Shaping a nanobody interface with ribosomal protein eL18

The target is eL18, a protein of the large ribosomal subunit from Thermoproteus sp. CP80. Its site centres on a helix and a neighbouring strand, joined by a short loop.

Target sequence: MHLSKLWREKSTDGQAQRRGKPRPITFKYGQRRGGVPPNPTGPTNVRLRMLARFLRKAAKSNEAPIWAYVADLISAPRRRRVAVGVGKLNKLVNDGDVVVVPGKLLGGGRLQKKVTVAALAASRTAAEAVLESGGRLVPISALVRENPKGTNVKIVI

Starting nanobody (VHH) sequence: QVQLQESGGGLVQAGGSLRLSCAASGRTDSLDTMGWFRQAPGKEREFVTAIYLELGLTNYADSVKGRFTISRDNAKNTAYLQMNSLKPEDTAVYYCAGAEVAAFKNPSFYDYWGQGTQVTVSS

A model of the two together, with the target as the first chain:
């Protein structure tokens, strides 16, 4: 949960609502703290490094290796980064499951199960699929805070 | 903490319109979703509509599609429910709800609830 952010931060509602192309959902993560400078690839890369650091600390403090594994996957080189379609997700999960996608959730296919999905990003159609099935979409950091030991969490690659 | 306050309820004739407002205050930056639920006497609370604020994605219960519209004013941290072509079966207490996650119809995902506003539709 991003406690210090105002509801209107990153709001482009008056402008973004009229744009012709949808943008992917970029989930909120831990904020940059103490002025960590942007690295050459810009703010998203910094947010991923901060999330990876958060996950590795959570793995150690909670004796939960799952978070270190997720940290490794989100830190992977660009060509190896995870992208999962909702159709694949539907095949691998059951109603009520809690799932981490350590990358982008893609549209295409059907999701017919009510699941909690934590991901780095989701396309508009993927977000709709999860939400319309009665599930929820959460940031990975929020899932860690809800379930620090990662009990019964599935990773879908 | 987020506080939600509804306004705009009242008595209206069938076929009429009302606009409900839900003002959010407190740590409103934690909200990802705002929604409306309703409860008629003797019935369970039911989903009416919700908006996922980041992308403006909306969802509506089938019973209100085409008649109700959810919208928001981010400058005022306020969600609106425009209710047109009202029917006696729309009579209920309407509750505003807020969630810190992206969610639509499942009330258990909503963390914050208003006190409710009565809407009565006379025939």

All structures are computed, and every statement about binding is a prediction from a modelled interface, not a measurement. Residues are numbered sequentially along each chain, not by an antibody scheme.

Initially, the binder's CDR2 loop places Y52, L55 and L57 against the target helix, around R124, E128 and L131. In CDR3, V101, A102 and F109 meet the target strand, R136 to V138, while F104 rests on the helix. Binder D32 forms a salt bridge with target K28. Each trial mutates the best design so far, called the template.

1. Carrying E54W+F104Y, the nanobody is predicted to bind more weakly than the template. Binder E54 only grazes target T26, whereas F104 lies against target L131 and E132. The variant has no reliable pose, so the effects of a bulkier residue at 54 and an added hydroxyl at 104 cannot be traced. Neither is kept.

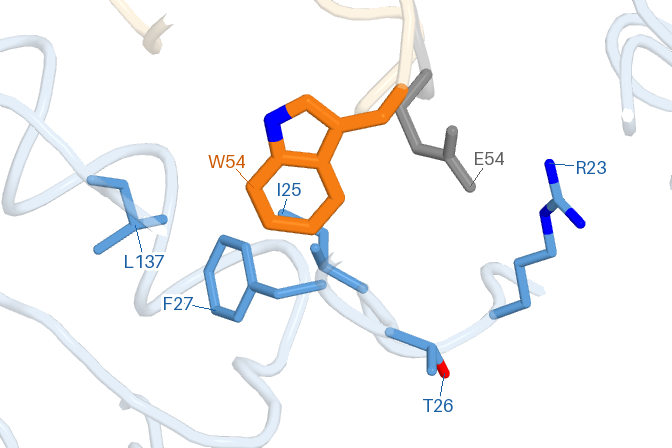
E54W near target I25, T26 and F27, with the old side chain gray, the new one orange and target residues blue. Here and below, any dashes link polar atoms that lie close in one sampled model; the text counts only contacts that most of the models share.

2. With L55F+F109W, predicted affinity improves. Binder L55 contacts target I25 and R124; in a shifted pose, F55 covers S123, R124 and A127 and retains the backbone hydrogen bond to R124. Binder W109 contacts target R136, where F109 also touched G135, and binder Y52 gains target A127. Broader rings may cover these surfaces better, though this trial credits neither alone. The pair enters the template.

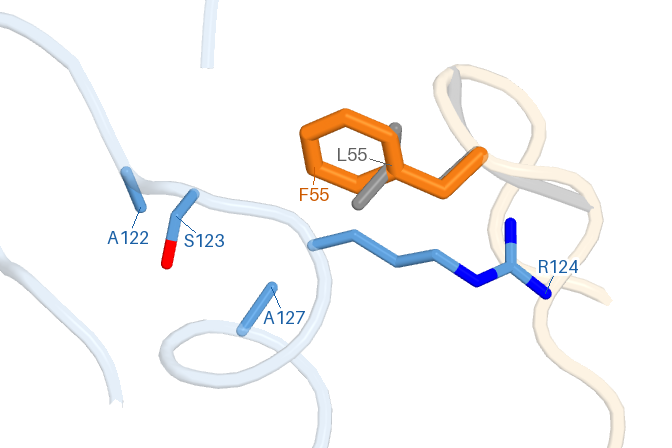
L55F beside target A122, S123, R124 and A127.

3. All told, the A102G+S108A variant is expected to bind more weakly. Binder A102 nestles against target L131 and L137 and forms a main-chain hydrogen bond with L137, while binder S108 has no lasting contact. The variant cannot be placed confidently, and the template stands.

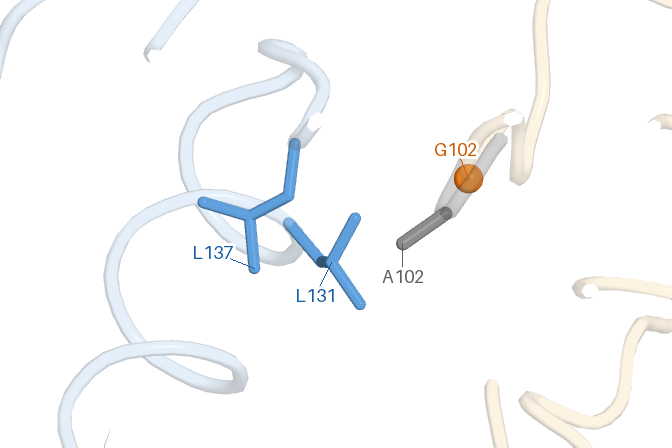
A102G beside target L131 and L137.

4. Carrying A102G alone, the nanobody is a weaker binder in the prediction. No dependable pose emerges. Glycine removes the methyl group next to target L131 and L137 and allows more backbone motion, either of which may be costly in this particular template. The mutation is not adopted.

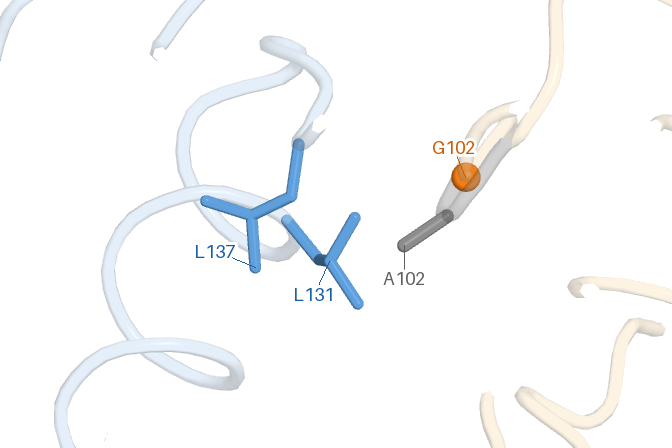
A102G with target L131 and L137.

5. For E100L+A102G, computed affinity worsens. The binder takes a different pose: L100 meets target M50, where E100 had no steady partner, and G102 makes a backbone hydrogen bond to target S141 instead of L137. These contacts apparently do not compensate for leaving the original arrangement, so the template is unchanged.

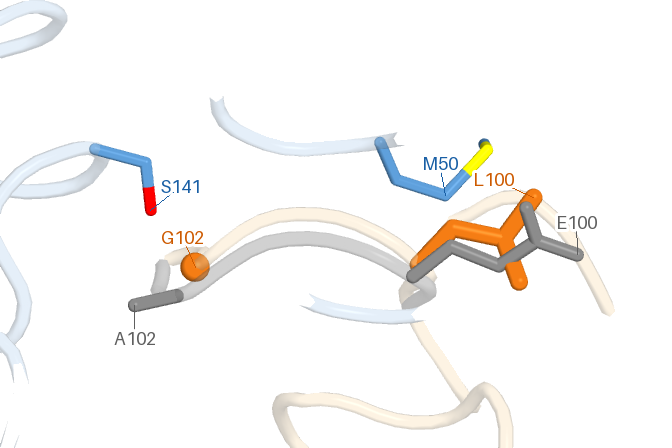
E100L+A102G with target M50 and S141.

6. Overall, the A102G+K105R variant is predicted to bind far more weakly. Binder K105, initially hydrogen-bonded to the backbone of target E132, has no stable contact in this template, and arginine preserves its charge. The methyl beside target L131 and L137 is again removed, but without a reliable pose the size of the loss is unexplained. The pair is dropped.

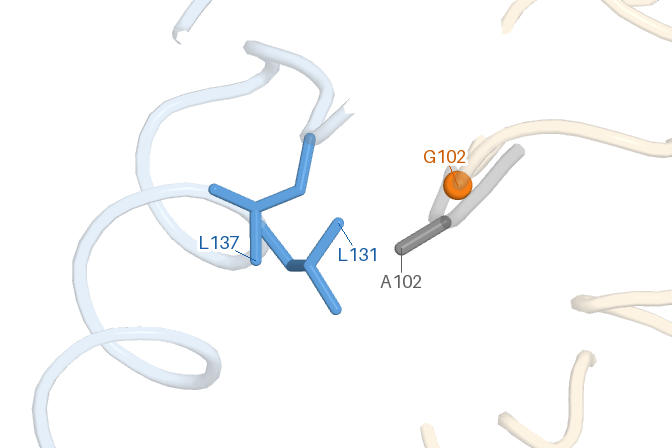
A102G next to target L131 and L137.

7. Carrying the reversion F55L, the nanobody is expected to be a far weaker binder than the template. It gives up the ring that covers target S123, R124 and A127 and finds no convincing pose. Because binder W109 remains, this trial isolates position 55: phenylalanine matters in this background, plausibly because its flat face fits the start of the helix. F55 stays.

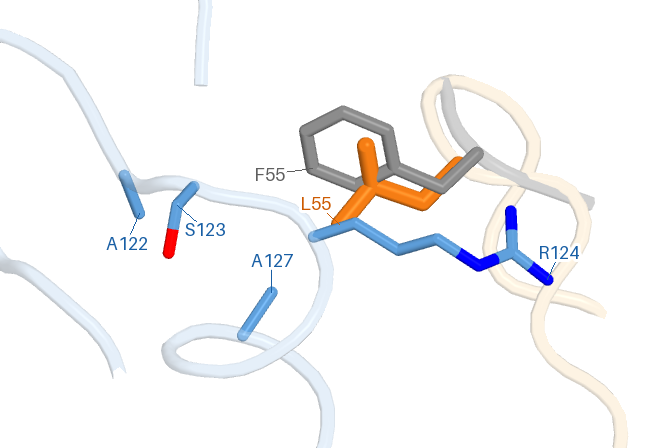
F55L beside target A122, S123, R124 and A127.

8. With E54S+A102G, predicted affinity falls sharply. In the template, binder E54 merely brushes target H2, while A102 touches target L131 and L137. The variant's placement is uncertain. A small, neutral residue at 54 evidently does not offset glycine at 102, and the template is retained.

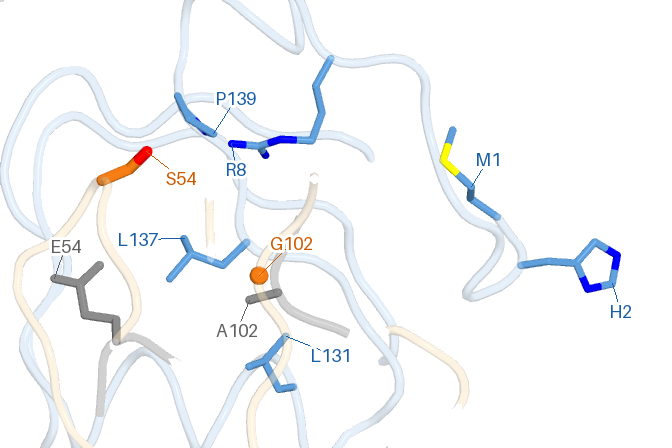
E54S+A102G with target residues including H2, L131 and L137.

9. All told, the S30D+F104Y variant is computed to bind far more weakly. Binder S30 has no regular partner, F104 rests on target L131, and the variant yields no trustworthy pose. Both trials containing F104Y lose ground, suggesting that a hydroxyl suits this hydrophobic contact poorly, although neither isolates it. Both mutations are discarded.

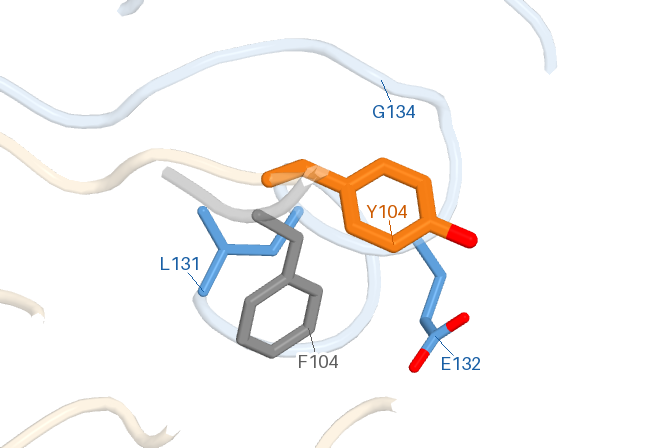
F104Y near target L131, E132 and G134.

10. Carrying E54R+A102G, the nanobody is predicted to be a far stronger binder than the template. The pose shifts, and binder G102 keeps the main-chain hydrogen bond with target L137 while losing alanine's packing. Binder R54 has no steady contact, where E54 grazed target H2, so direct contacts do not explain the gain. Since A102G alone is unfavourable, E54R appears to make the difference, by itself or together with glycine, perhaps through longer-range electrostatics. Both enter the template.

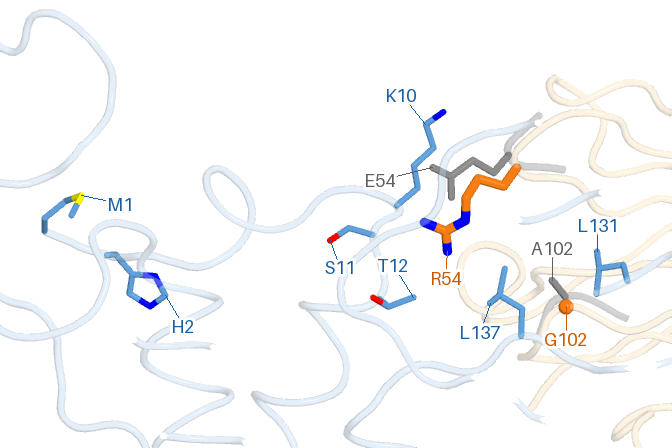
E54R+A102G with target residues including H2, K10, L131 and L137.

11. For F55I+V101A, modelled affinity worsens greatly. Binder I55 retains packing and a backbone hydrogen bond with target R124 but loses S123 and A127. Binder A101, like valine, touches target V138. As the pose shifts, binder L57 loses target R124, and W109 gains a hydrogen bond to the backbone of target G134. Reduced coverage of the helix is a plausible cause, though V101A may contribute. The template stands.

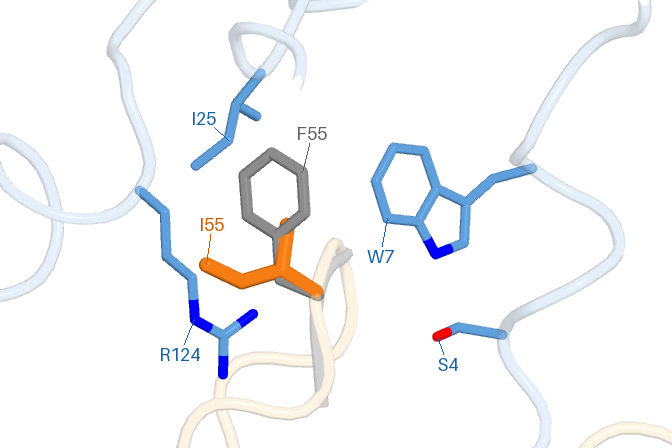
F55I with target S4, W7, I25 and R124.

12. On balance, the F104W variant is expected to bind far more weakly. Binder F104 contacts target L131, and W104 reaches both L131 and E132. The contacts alone do not explain the loss; the larger ring may simply fit less well at the end of the helix. F104 is retained.

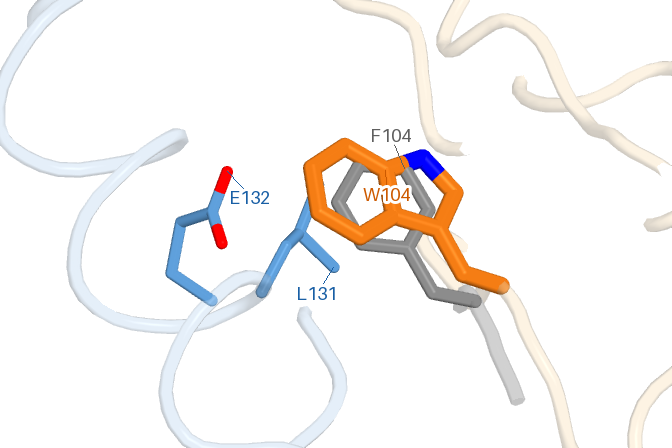
F104W beside target L131 and E132.

13. Carrying F55P+G102N, the nanobody is predicted to bind far more weakly than the template. No clear pose results. Proline removes the binder's ring from target S123, R124 and A127 and lacks a backbone NH, while asparagine adds bulk where the binder's main chain meets target L137. Either could be disruptive, and neither is kept.

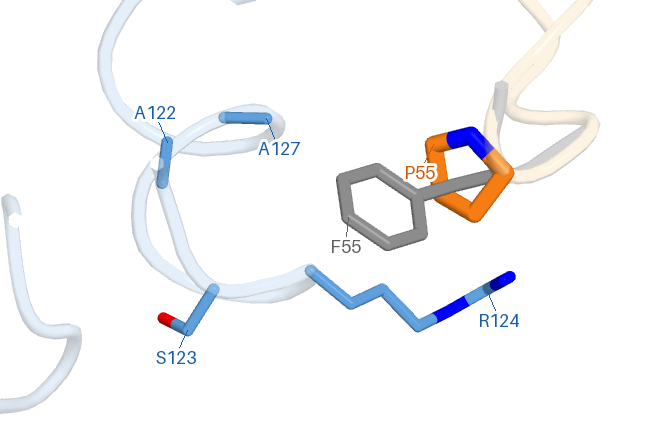
F55P beside target A122, S123, R124 and A127.

14. With E100L, predicted affinity is about the same. Neither glutamate nor leucine at binder position 100 makes a lasting target contact here, which may explain why so large a chemical change matters so little. The template keeps E100.

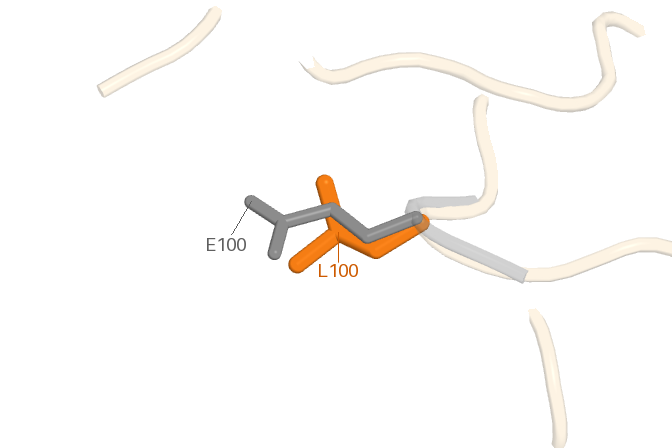
E100L, with no target residue close enough to draw.

15. All told, the Y52W+E100D variant is computed to bind far more weakly. Binder Y52 sits against target A127 and L131, E100 has no steady partner, and the variant cannot be reliably positioned. Given the tolerance for leucine at 100, crowding by tryptophan at 52 is the likelier cause, but it is not isolated. The pair is set aside.

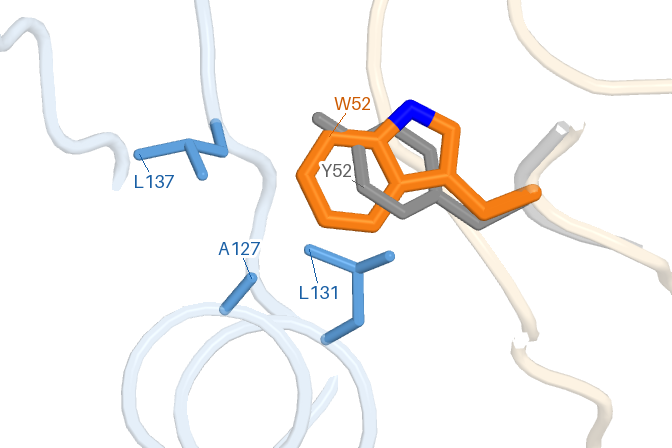
Y52W near target A127, L131 and L137.

16. Carrying R54K+F104I, the nanobody is expected to be a far weaker binder. Binder position 54 remains positive and without a stable contact. I104 still touches target L131, as F104 does, and binder V101 gains target R136. The contacts offer no clear explanation; isoleucine may replace a flat ring poorly, or lysine may not substitute for arginine. The template is unchanged.

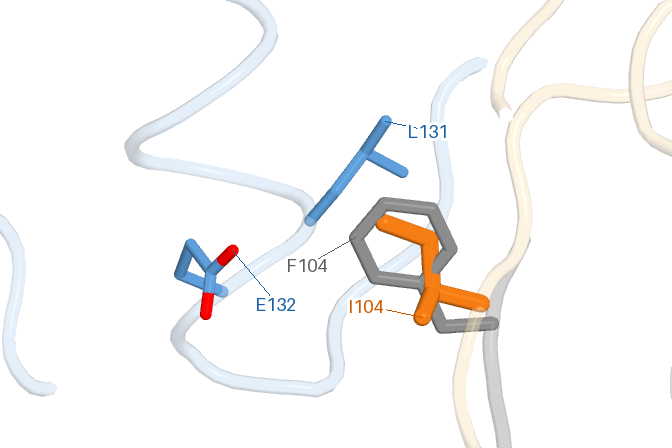
F104I beside target L131 and E132.

17. For D29P+G102Y, predicted affinity drops steeply. Binder D29 has no persistent contact, G102 hydrogen-bonds with target L137, and the variant lacks a credible pose. Tyrosine may obstruct the close approach of the two backbones, although proline could also distort CDR1. Neither is carried forward.

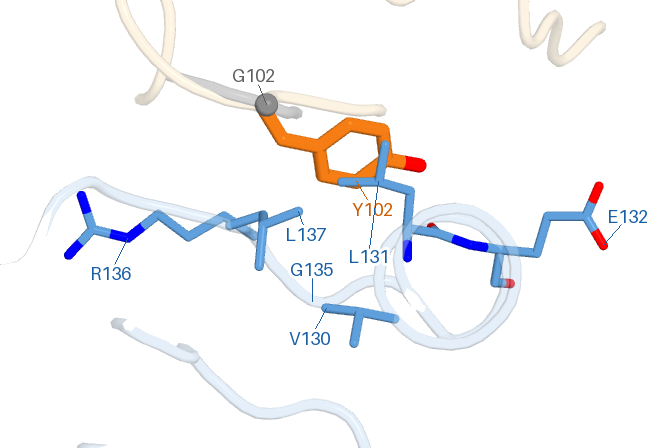
G102Y near target L131, G135, R136 and L137.

18. Overall, the D32A variant is predicted to bind more strongly. Binder D32 no longer has its initial salt bridge to target K28 in this template, and A32 makes no steady contact either. Contacts therefore do not explain the gain, though removing an unpaired charge might help. D32A is kept.

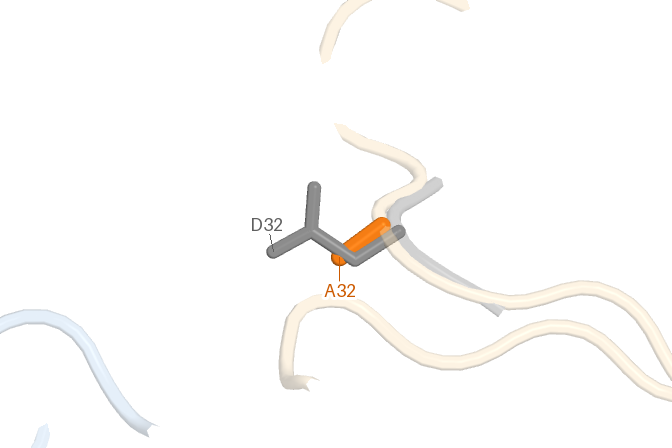
D32A, with no target residue near enough to show.

The best design carries D32A+E54R+L55F+A102G+F109W. It has a confidently modelled interface and is predicted to bind far more strongly than the starting nanobody.

Final sequence: QVQLQESGGGLVQAGGSLRLSCAASGRTDSLATMGWFRQAPGKEREFVTAIYLRFGLTNYADSVKGRFTISRDNAKNTAYLQMNSLKPEDTAVYYCAGAEVGAFKNPSWYDYWGQGTQVTVSS

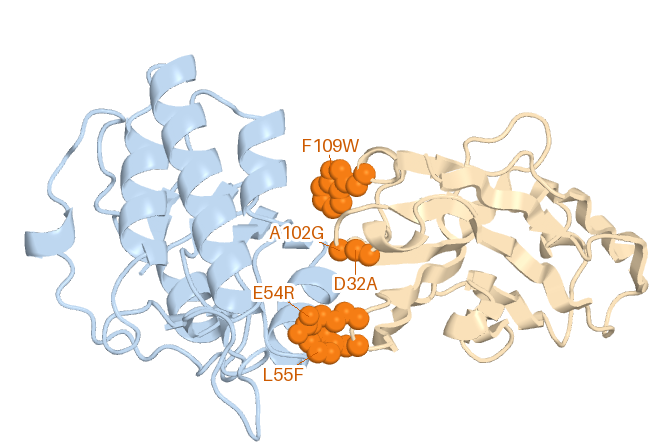
The final complex, with the target pale blue, the binder pale orange and side chains that differ from the start as orange spheres.

Against the target helix, the predictions favour aromatic and aliphatic packing. Binder F55 covers target A122, S123, R124 and A127; Y52 meets target A127 and L131; L57 lies along target R124, A127 and E128; and F104 rests on target L131. Single mutations support phenylalanine over leucine at 55 and over tryptophan at 104. Other replacements at 52, 55 and 104 also fare poorly, though only tested in pairs.

At the target strand, the predictions favour a small residue at binder position 102 that preserves the main-chain hydrogen bond with target L137, supported by hydrophobic V101 on target V138 and aromatic W109 on target G135 and R136. Larger residues at 102 appear best avoided, and glycine succeeds only alongside R54.

Outside the direct contacts, the predictions favour that arginine at binder position 54 and alanine over aspartate at 32, while position 100 tolerates either glutamate or leucine.